A phenylalanine set among acidic side chains and histidines marked the binding site on the target, a MafI family immunity protein from an unclassified Streptomyces. A 93-residue minibinder was varied against this site, each candidate being made from the running best and compared with it. All structures and binding effects described here were predicted by computation, and none was measured.

Target sequence: MTVRLWNQTCDHLDAARAQLTGLPDIDLSATMEFLEHNELGLAFDCLVDLGDDLDLPLSFWQHLDRAAREMRLYSDALHKPHLTAADFCRHQLSAASERE

Starting binder sequence: NTLIDKGFLAIIEEKEDEDGNGSYFYVRVALPNKPGVDVTVSVDFRKNPEIIERVVDFIVKRLAKRAKEPEDLEILKKNKEKLLNKIKEIVAQ

Co-folded model of the target and the binder:
Amino acid sequence: MTVRLWNQTCDHLDAARAQLTGLPDIDLSATMEFLEHNELGLAFDCLVDLGDDLDLPLSFWQHLDRAAREMRLYSDALHKPHLTAADFCRHQLSAASERE
Amino acid sequence: NTLIDKGFLAIIEEKEDEDGNGSYFYVRVALPNKPGVDVTVSVDFRKNPEIIERVVDFIVKRLAKRAKEPEDLEILKKNKEKLLNKIKEIVAQ
Repeated sequence: MTVRLWNQTCDHLDAARAQLTGLPDIDLSATMEFLEHNELGLAFDCLVDLGDDLDLPLSFWQHLDRAAREMRLYSDALHKPHLTAADFCRHQLSAASERE
Repeated sequence: NTLIDKGFLAIIEEKEDEDGNGSYFYVRVALPNKPGVDVTVSVDFRKNPEIIERVVDFIVKRLAKRAKEPEDLEILKKNKEKLLNKIKEIVAQ
């Protein structure tokens, strides 16, 4: 059985989004619209931007990391497009993992 | 398809999916005189033409967050509508 590209990505992004639900001053409207239109890369970018300003648990970054891996947002090539949100996600994941 | 103004760069290219069954648009927008003020997205505008304005808003907001200087914000404000119209024009082809 061949796993379709990005089969689990939406589930991971939705799980990360769920951890932000109900928090004060968090606007999820762009994230929700991108998820609804299957624009998962943009949804990932939105979630990383929101998480940058918050003290979120390891599980938030783990979900984003798994989505980034499936979408192949991590690159060892000298590509600028992957340097911002995905690099930040990797950094946050590493930092959180060292604490537990 | 390129949009160039003083201090503003946008590259818009339609590309085929790996399988050849559909397409997506590669959009890169940057302030070339400001290192790190650069956004790239890949979007299926043919499937979702209704989100073009939301995507342009996202791109401009993200660039503005990185740029912060009033001069750079004016460049973004000046070119936002031009970017939107250019993407709509290319998608309509």

The first candidate carried N48->V/I51->T. Binder loop residue N48 had hydrogen-bonded to the backbone of target H37, and I51, in the binder's first helix, had rested against target H37 and E39. The pair was predicted to impair binding severely. No reliable pose emerged, but losing both a polar anchor and nonpolar bulk near H37 was a plausible cause.

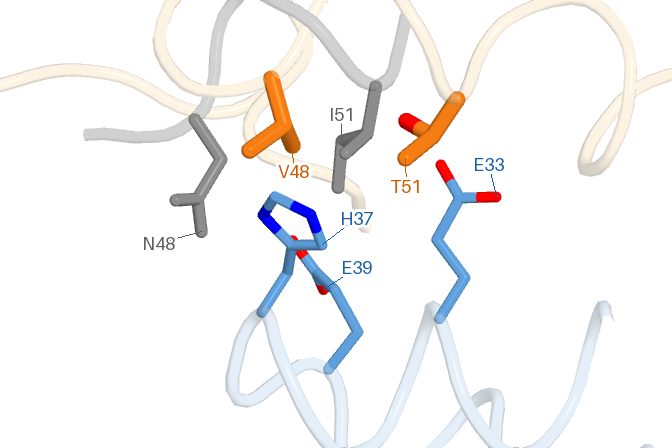
Binder mutations N48->V/I51->T near target E33, H37 and E39, with old side chains in gray, new ones in orange and target residues in blue. Only one of the repeated predictions is pictured each time, with dashes for its possible hydrogen bonds; the text counts only contacts that most of the models share.

In D38->E/E50->G, binder D38 on the fourth strand had no steady contact, while E50 in the first helix hydrogen-bonded to target H37. Predicted binding was essentially unchanged, and the starting design was retained. E38 stayed free, G50 grazed target E33, and binder K65 gained a salt bridge to target D52. The E50 bond thus appeared dispensable or replaceable.

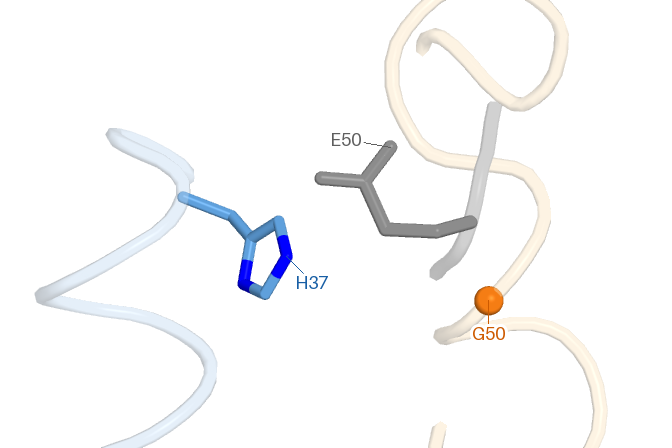
Binder mutation E50->G beside target H37.

V43->L/R54->D altered a fourth-strand valine touching target L42 and a first-helix arginine that lay across target A30 and F34 and formed a salt bridge with E33. The predicted effect was strongly negative, and the complex could not be modelled with confidence. Aspartate probably faced repulsion from E33 and covered little of F34, although the leucine may also have contributed.

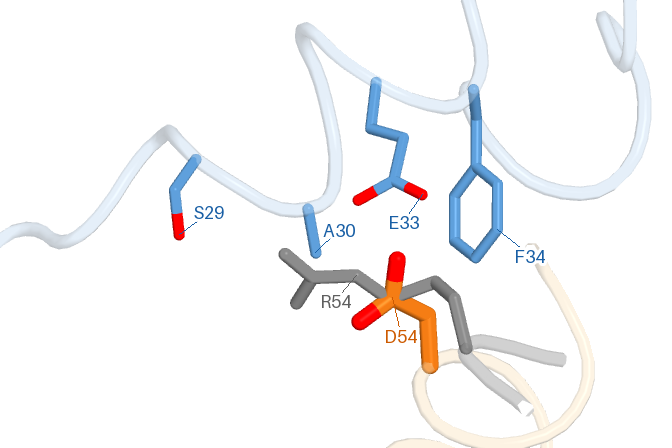
Binder mutation R54->D with target S29, A30, E33 and F34.

R54->K/F58->L changed the same arginine along with F58, one helical turn away, whose ring contacted target F34, L42, D45 and C46. This candidate was predicted to impair binding. Its placement was uncertain, though the smaller leucine may have filled that largely nonpolar patch less well.

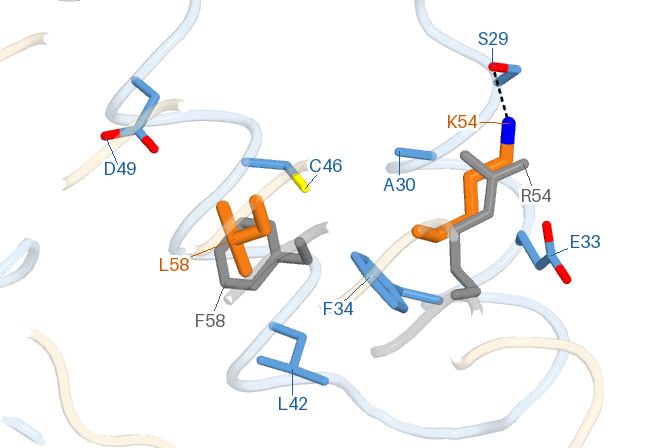
Binder mutations R54->K/F58->L facing target E33, F34, L42 and C46.

E50->T/R54->Y replaced the binder's polar partners for target H37 and E33. The predicted effect was neutral. Y54 lay along target S29, A30, E33 and F34, while T50 only brushed E33 and H37. Binder K65 gained a salt bridge to target D52, but N48 lost its bond to target H37 and F58 its contact with target F34. Packing at position 54 seemed able to stand in for charge.

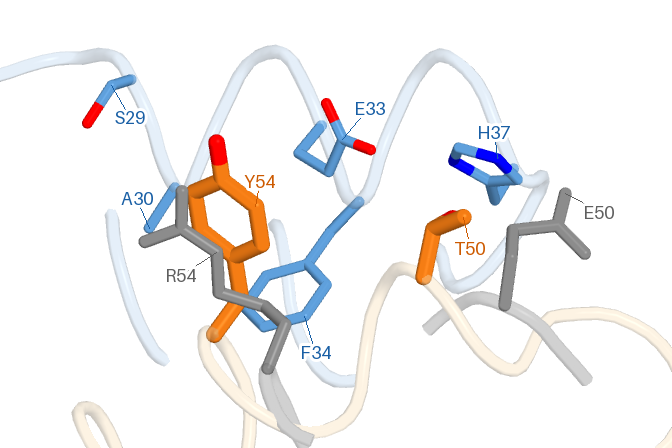
Binder mutations E50->T/R54->Y with target S29, A30, E33, F34 and H37.

F58->E/R62->E placed glutamates in the first helix, where F58 had covered the patch around target C46 and R62 had just reached target D49. Binding was predicted to be greatly impaired. No dependable pose was found, probably because the new negative charges faced target D45 and D49 and the aromatic ring was gone.

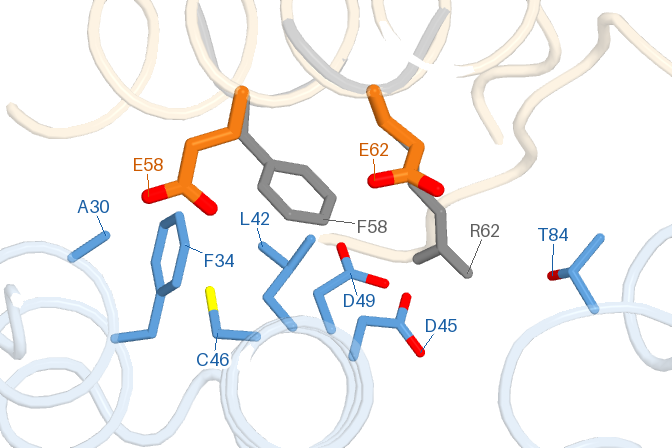
Binder mutations F58->E/R62->E, laid onto the earlier pose, near target F34, L42, D45, C46 and D49.

In V43->N/K65->N, the binder's valine had touched target L42, and its first-helix lysine had lightly contacted target D49 and D53. The predicted effect was negative, with no well-defined complex. A polar amide likely suited L42 poorly, and removing the lysine may have weakened attraction to the acidic residues.

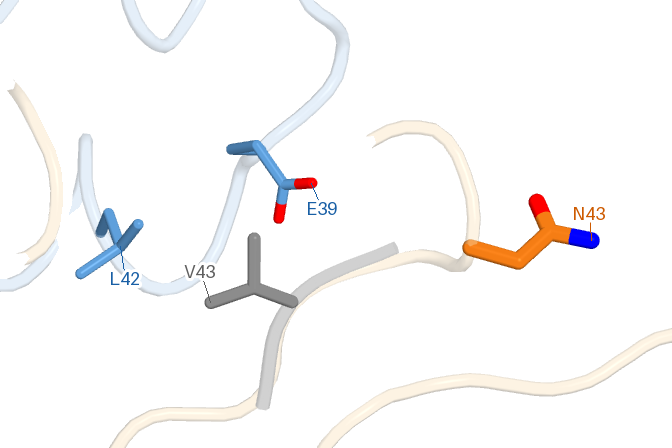
Binder mutation V43->N, superimposed on the earlier pose, beside target E39 and L42.

D38->S/E50->R revisited the binder's free strand position and the glutamate bonded to target H37. It was predicted to impair binding and gave no trustworthy pose. Since glycine and threonine had been tolerated at position 50, a long cationic side chain there may have been the problem, though S38 could not be excluded.

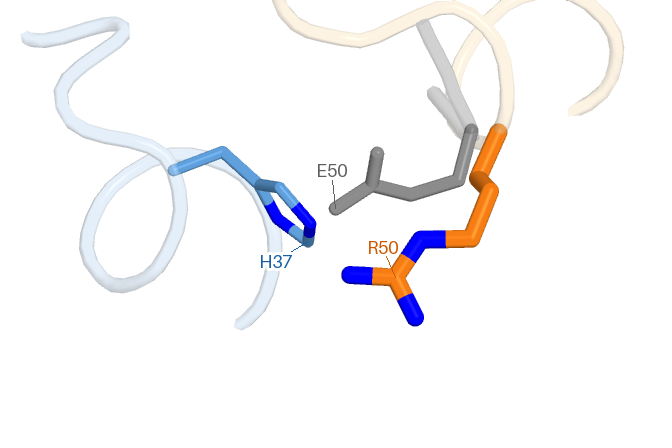
Binder mutation E50->R next to target H37.

I51->R/R54->K replaced the isoleucine against target H37 and E39 and the arginine paired with target E33. A negative effect on binding was predicted. The pose was unresolved, but arginine may have fitted badly where a compact nonpolar side chain had sat.

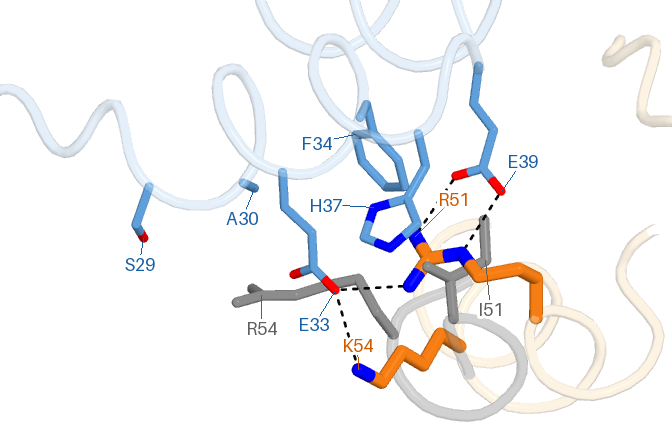
Binder mutations I51->R/R54->K with target A30, E33, F34, H37 and E39.

D44->L/I51->Y changed that isoleucine together with binder loop residue D44, whose backbone hydrogen-bonded to target E39. The predicted effect was large and negative, and no credible pose remained. Tyrosine may have crowded target H37 and E39, while leucine may have reshaped the loop.

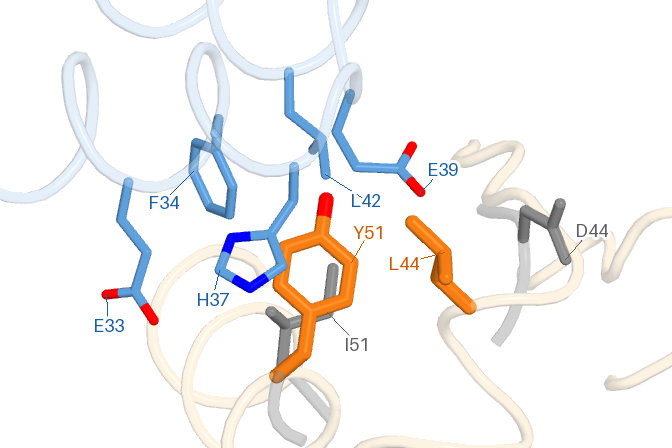
Binder mutations D44->L/I51->Y, laid onto the earlier pose, near target F34, H37, E39 and L42.

R54->L/I90->L exchanged the arginine over target A30, E33 and F34 and a second-helix residue with no steady contact. Predicted binding held level, so the starting design remained the running best. L54 touched the same target residues without a salt bridge, again suggesting that coverage could replace charge. Binder K65 paired with target D52, while D44 lost its bond to target E39 and F58 its contact with target F34.

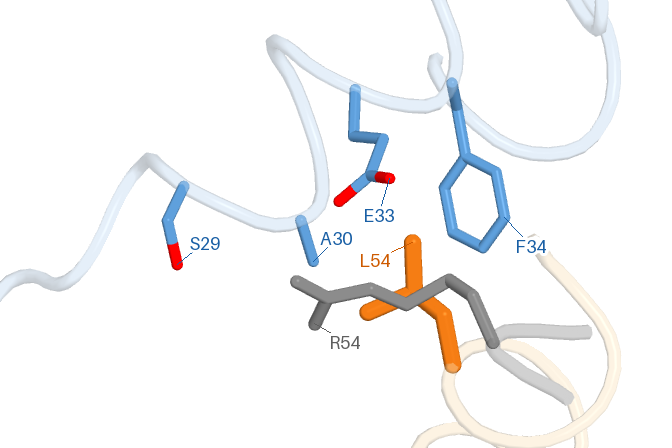
Binder mutation R54->L against target S29, A30, E33 and F34.

T40->S/S42->D lay on the fourth strand, where T40 had no stable contact and S42 grazed target E39. The pair was predicted to improve binding and became the running best. S40 hydrogen-bonded to and rested against target H82, whereas D42 only skimmed target E39 and L42. Binder R28, I51 and K65 gained contacts with target H82, F34 and D49, respectively, though F58 left F34. Engaging the H82 loop was the likely benefit, but neither mutation was tested alone.

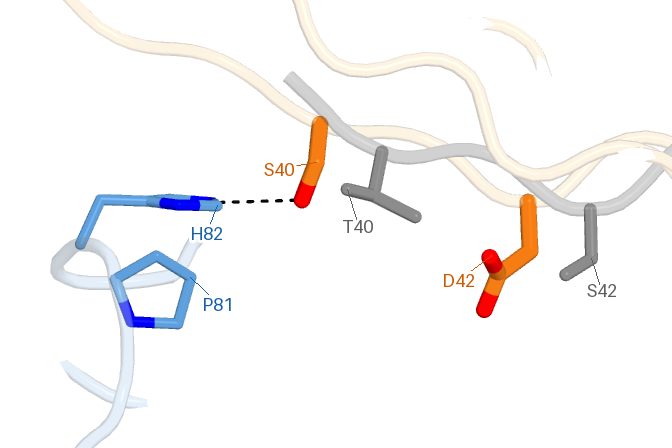
Binder mutations T40->S/S42->D near target P81 and H82.

In R28->N/F58->Q, binder R28 on the third strand had lain against target P81 and H82, and F58 against target D45 and C46. The predicted effect was negative. N28 hardly reached H82, while Q58 touched target A30, F34 and C46. Shorter reach to the loop or loss of the aromatic surface could have been responsible.

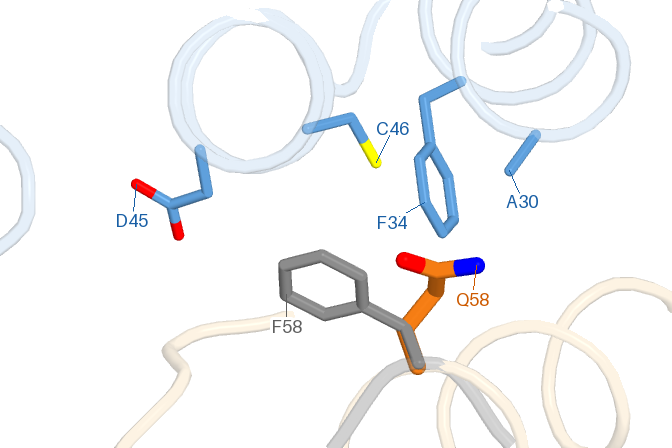
Binder mutation F58->Q among target A30, F34, D45 and C46.

Y26->A/R28->E changed the same arginine and its strand neighbour Y26, which brushed target H82. This was predicted to impair binding. Neither new residue held a contact, binder S40 lost its bond to H82, and I51 left target F34, although F58 picked up target L42. The sheet had apparently loosened its hold on the target loop.

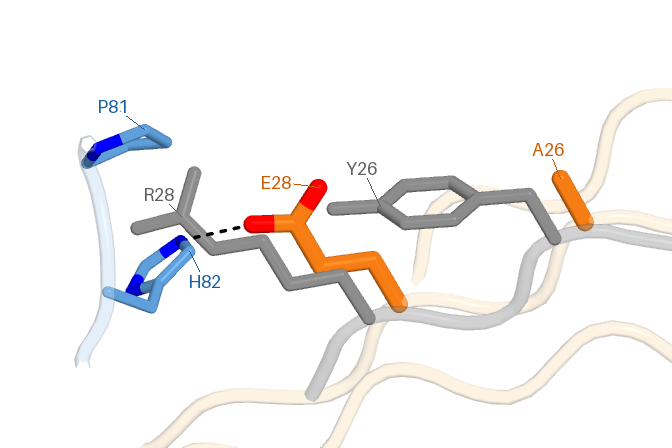
Binder mutations Y26->A/R28->E beside target P81 and H82.

D38->E/V60->Y lengthened an aspartate that by then touched target H82 and enlarged a first-helix residue lacking target contacts. The predicted effect was positive, and both mutations were carried forward. The pose shifted: E38 lightly touched target H79 and T84, binder Y26 bonded to the H79 backbone and met P81, and binder R28 moved from H82 to H79. S40 lost its bond to H82, and Y60 made no steady contact. The new fit around the loop may explain the gain, but D38->E had earlier appeared in a neutral pair and could not be credited alone.

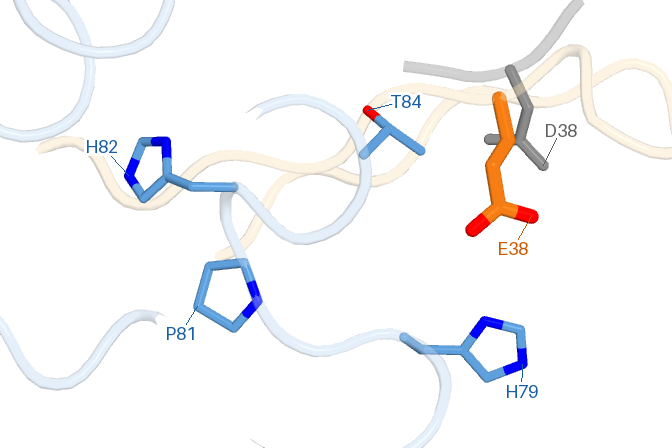
Binder mutation D38->E with target H79, P81, H82 and T84.

E18->D/R28->A combined a change at a noncontacting loop position with truncation of the arginine hydrogen-bonded to target H79. Binding was predicted to be impaired. Neither replacement engaged the target, and binder Y26 also lost its bond to H79, suggesting that R28 had supported its neighbour's contact as well as its own.

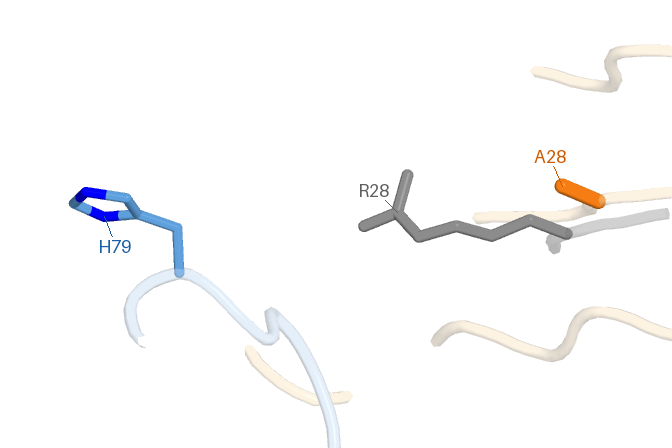
Binder mutation R28->A near target H79.

In R62->Q/P70->E, binder R62 had formed a salt bridge with target D49, and P70 in the second helix had no steady contact. The pair was predicted to improve binding greatly and became the running best. Q62 lay against D49 and hydrogen-bonded to it, while E70 stayed off the interface. These contacts did not readily explain so large a gain; a closer fit by glutamine or removal of proline from the helix may have helped.

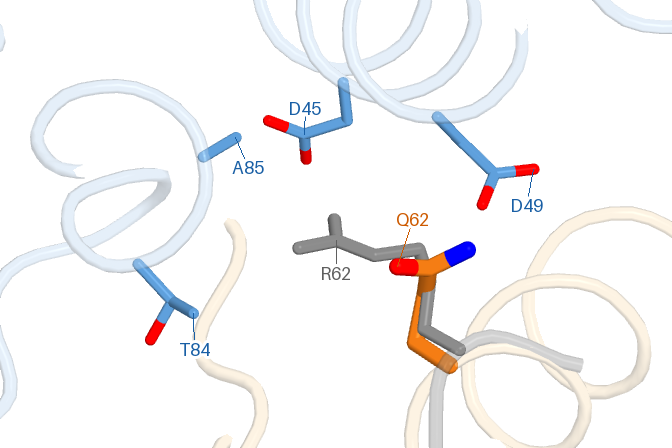
Binder mutation R62->Q with target D45, D49, T84 and A85.

V43->L/R54->K replaced the valine touching target E39 and L42 and the arginine spanning target A30, E33 and F34. The predicted effect was negative. K54 preserved the packing and the salt bridge, whereas L43 kept L42 but lost E39. A poorer fit of leucine on the strand was possible, although lysine at 54 had also appeared only in unfavorable pairs.

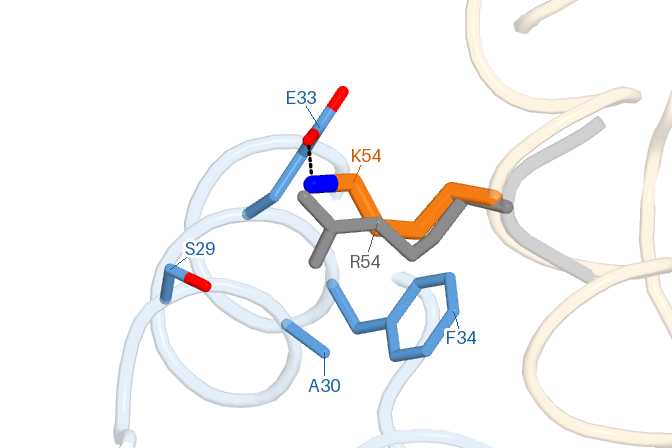
Binder mutation R54->K beside target S29, A30, E33 and F34.

R28->H/Q62->M exchanged binder residues hydrogen-bonded to target H79 and D49, respectively. It was predicted to impair binding. Neither new side chain kept a steady contact, and binder E38 no longer rested on H79, although R54 gained packing against target E33. Histidine probably lacked the reach of arginine, and methionine could not donate a hydrogen bond to D49.

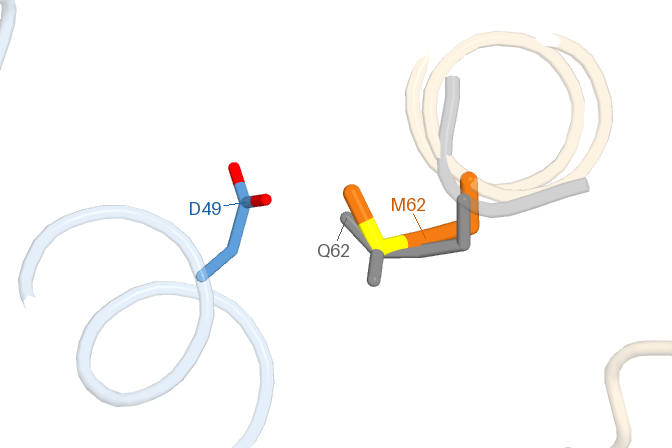
Binder mutation Q62->M near target D49.

The best design overall carried D38->E/T40->S/S42->D/V60->Y/R62->Q/P70->E. Together these mutations were predicted to improve binding greatly over the start, and the interface was modelled with confidence.

Final binder sequence: NTLIDKGFLAIIEEKEDEDGNGSYFYVRVALPNKPGVEVSVDVDFRKNPEIIERVVDFIYKQLAKRAKEEEDLEILKKNKEKLLNKIKEIVAQ

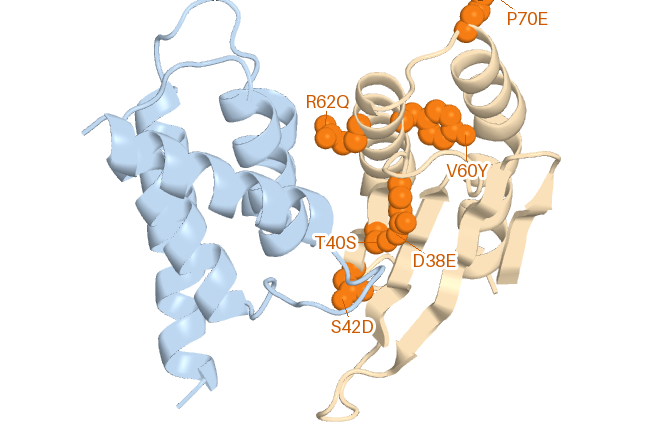
The whole final complex, with the target in pale blue, the binder in pale orange and side chains that differ from the start as orange spheres.

The predictions favored a binder with a nonpolar centre: V41 and V43 against target L42, I51 and V55 against target F34, and aromatic F58 over target D45 and C46. Binder position 54 accepted arginine, tyrosine or leucine across target A30, E33 and F34. Nearby, binder N48 and the D44 backbone hydrogen-bonded to target H37 and E39, while E50 appeared less important.

At the edges, the predictions favored polar groups with sufficient reach. Binder Y26, R28 and E38 bonded to target H79, and the backbone at S40 and D42 to target H82. The target's acidic D49 and D52 were best met by a neutral amide at binder position 62, flanked by K61 and K65. Although mutations were only tested in pairs, the predictions argued against acidic residues at binder positions 54 and 58, smaller or polar substitutes for F58, replacements for V43 or I51, and any shortening of R28.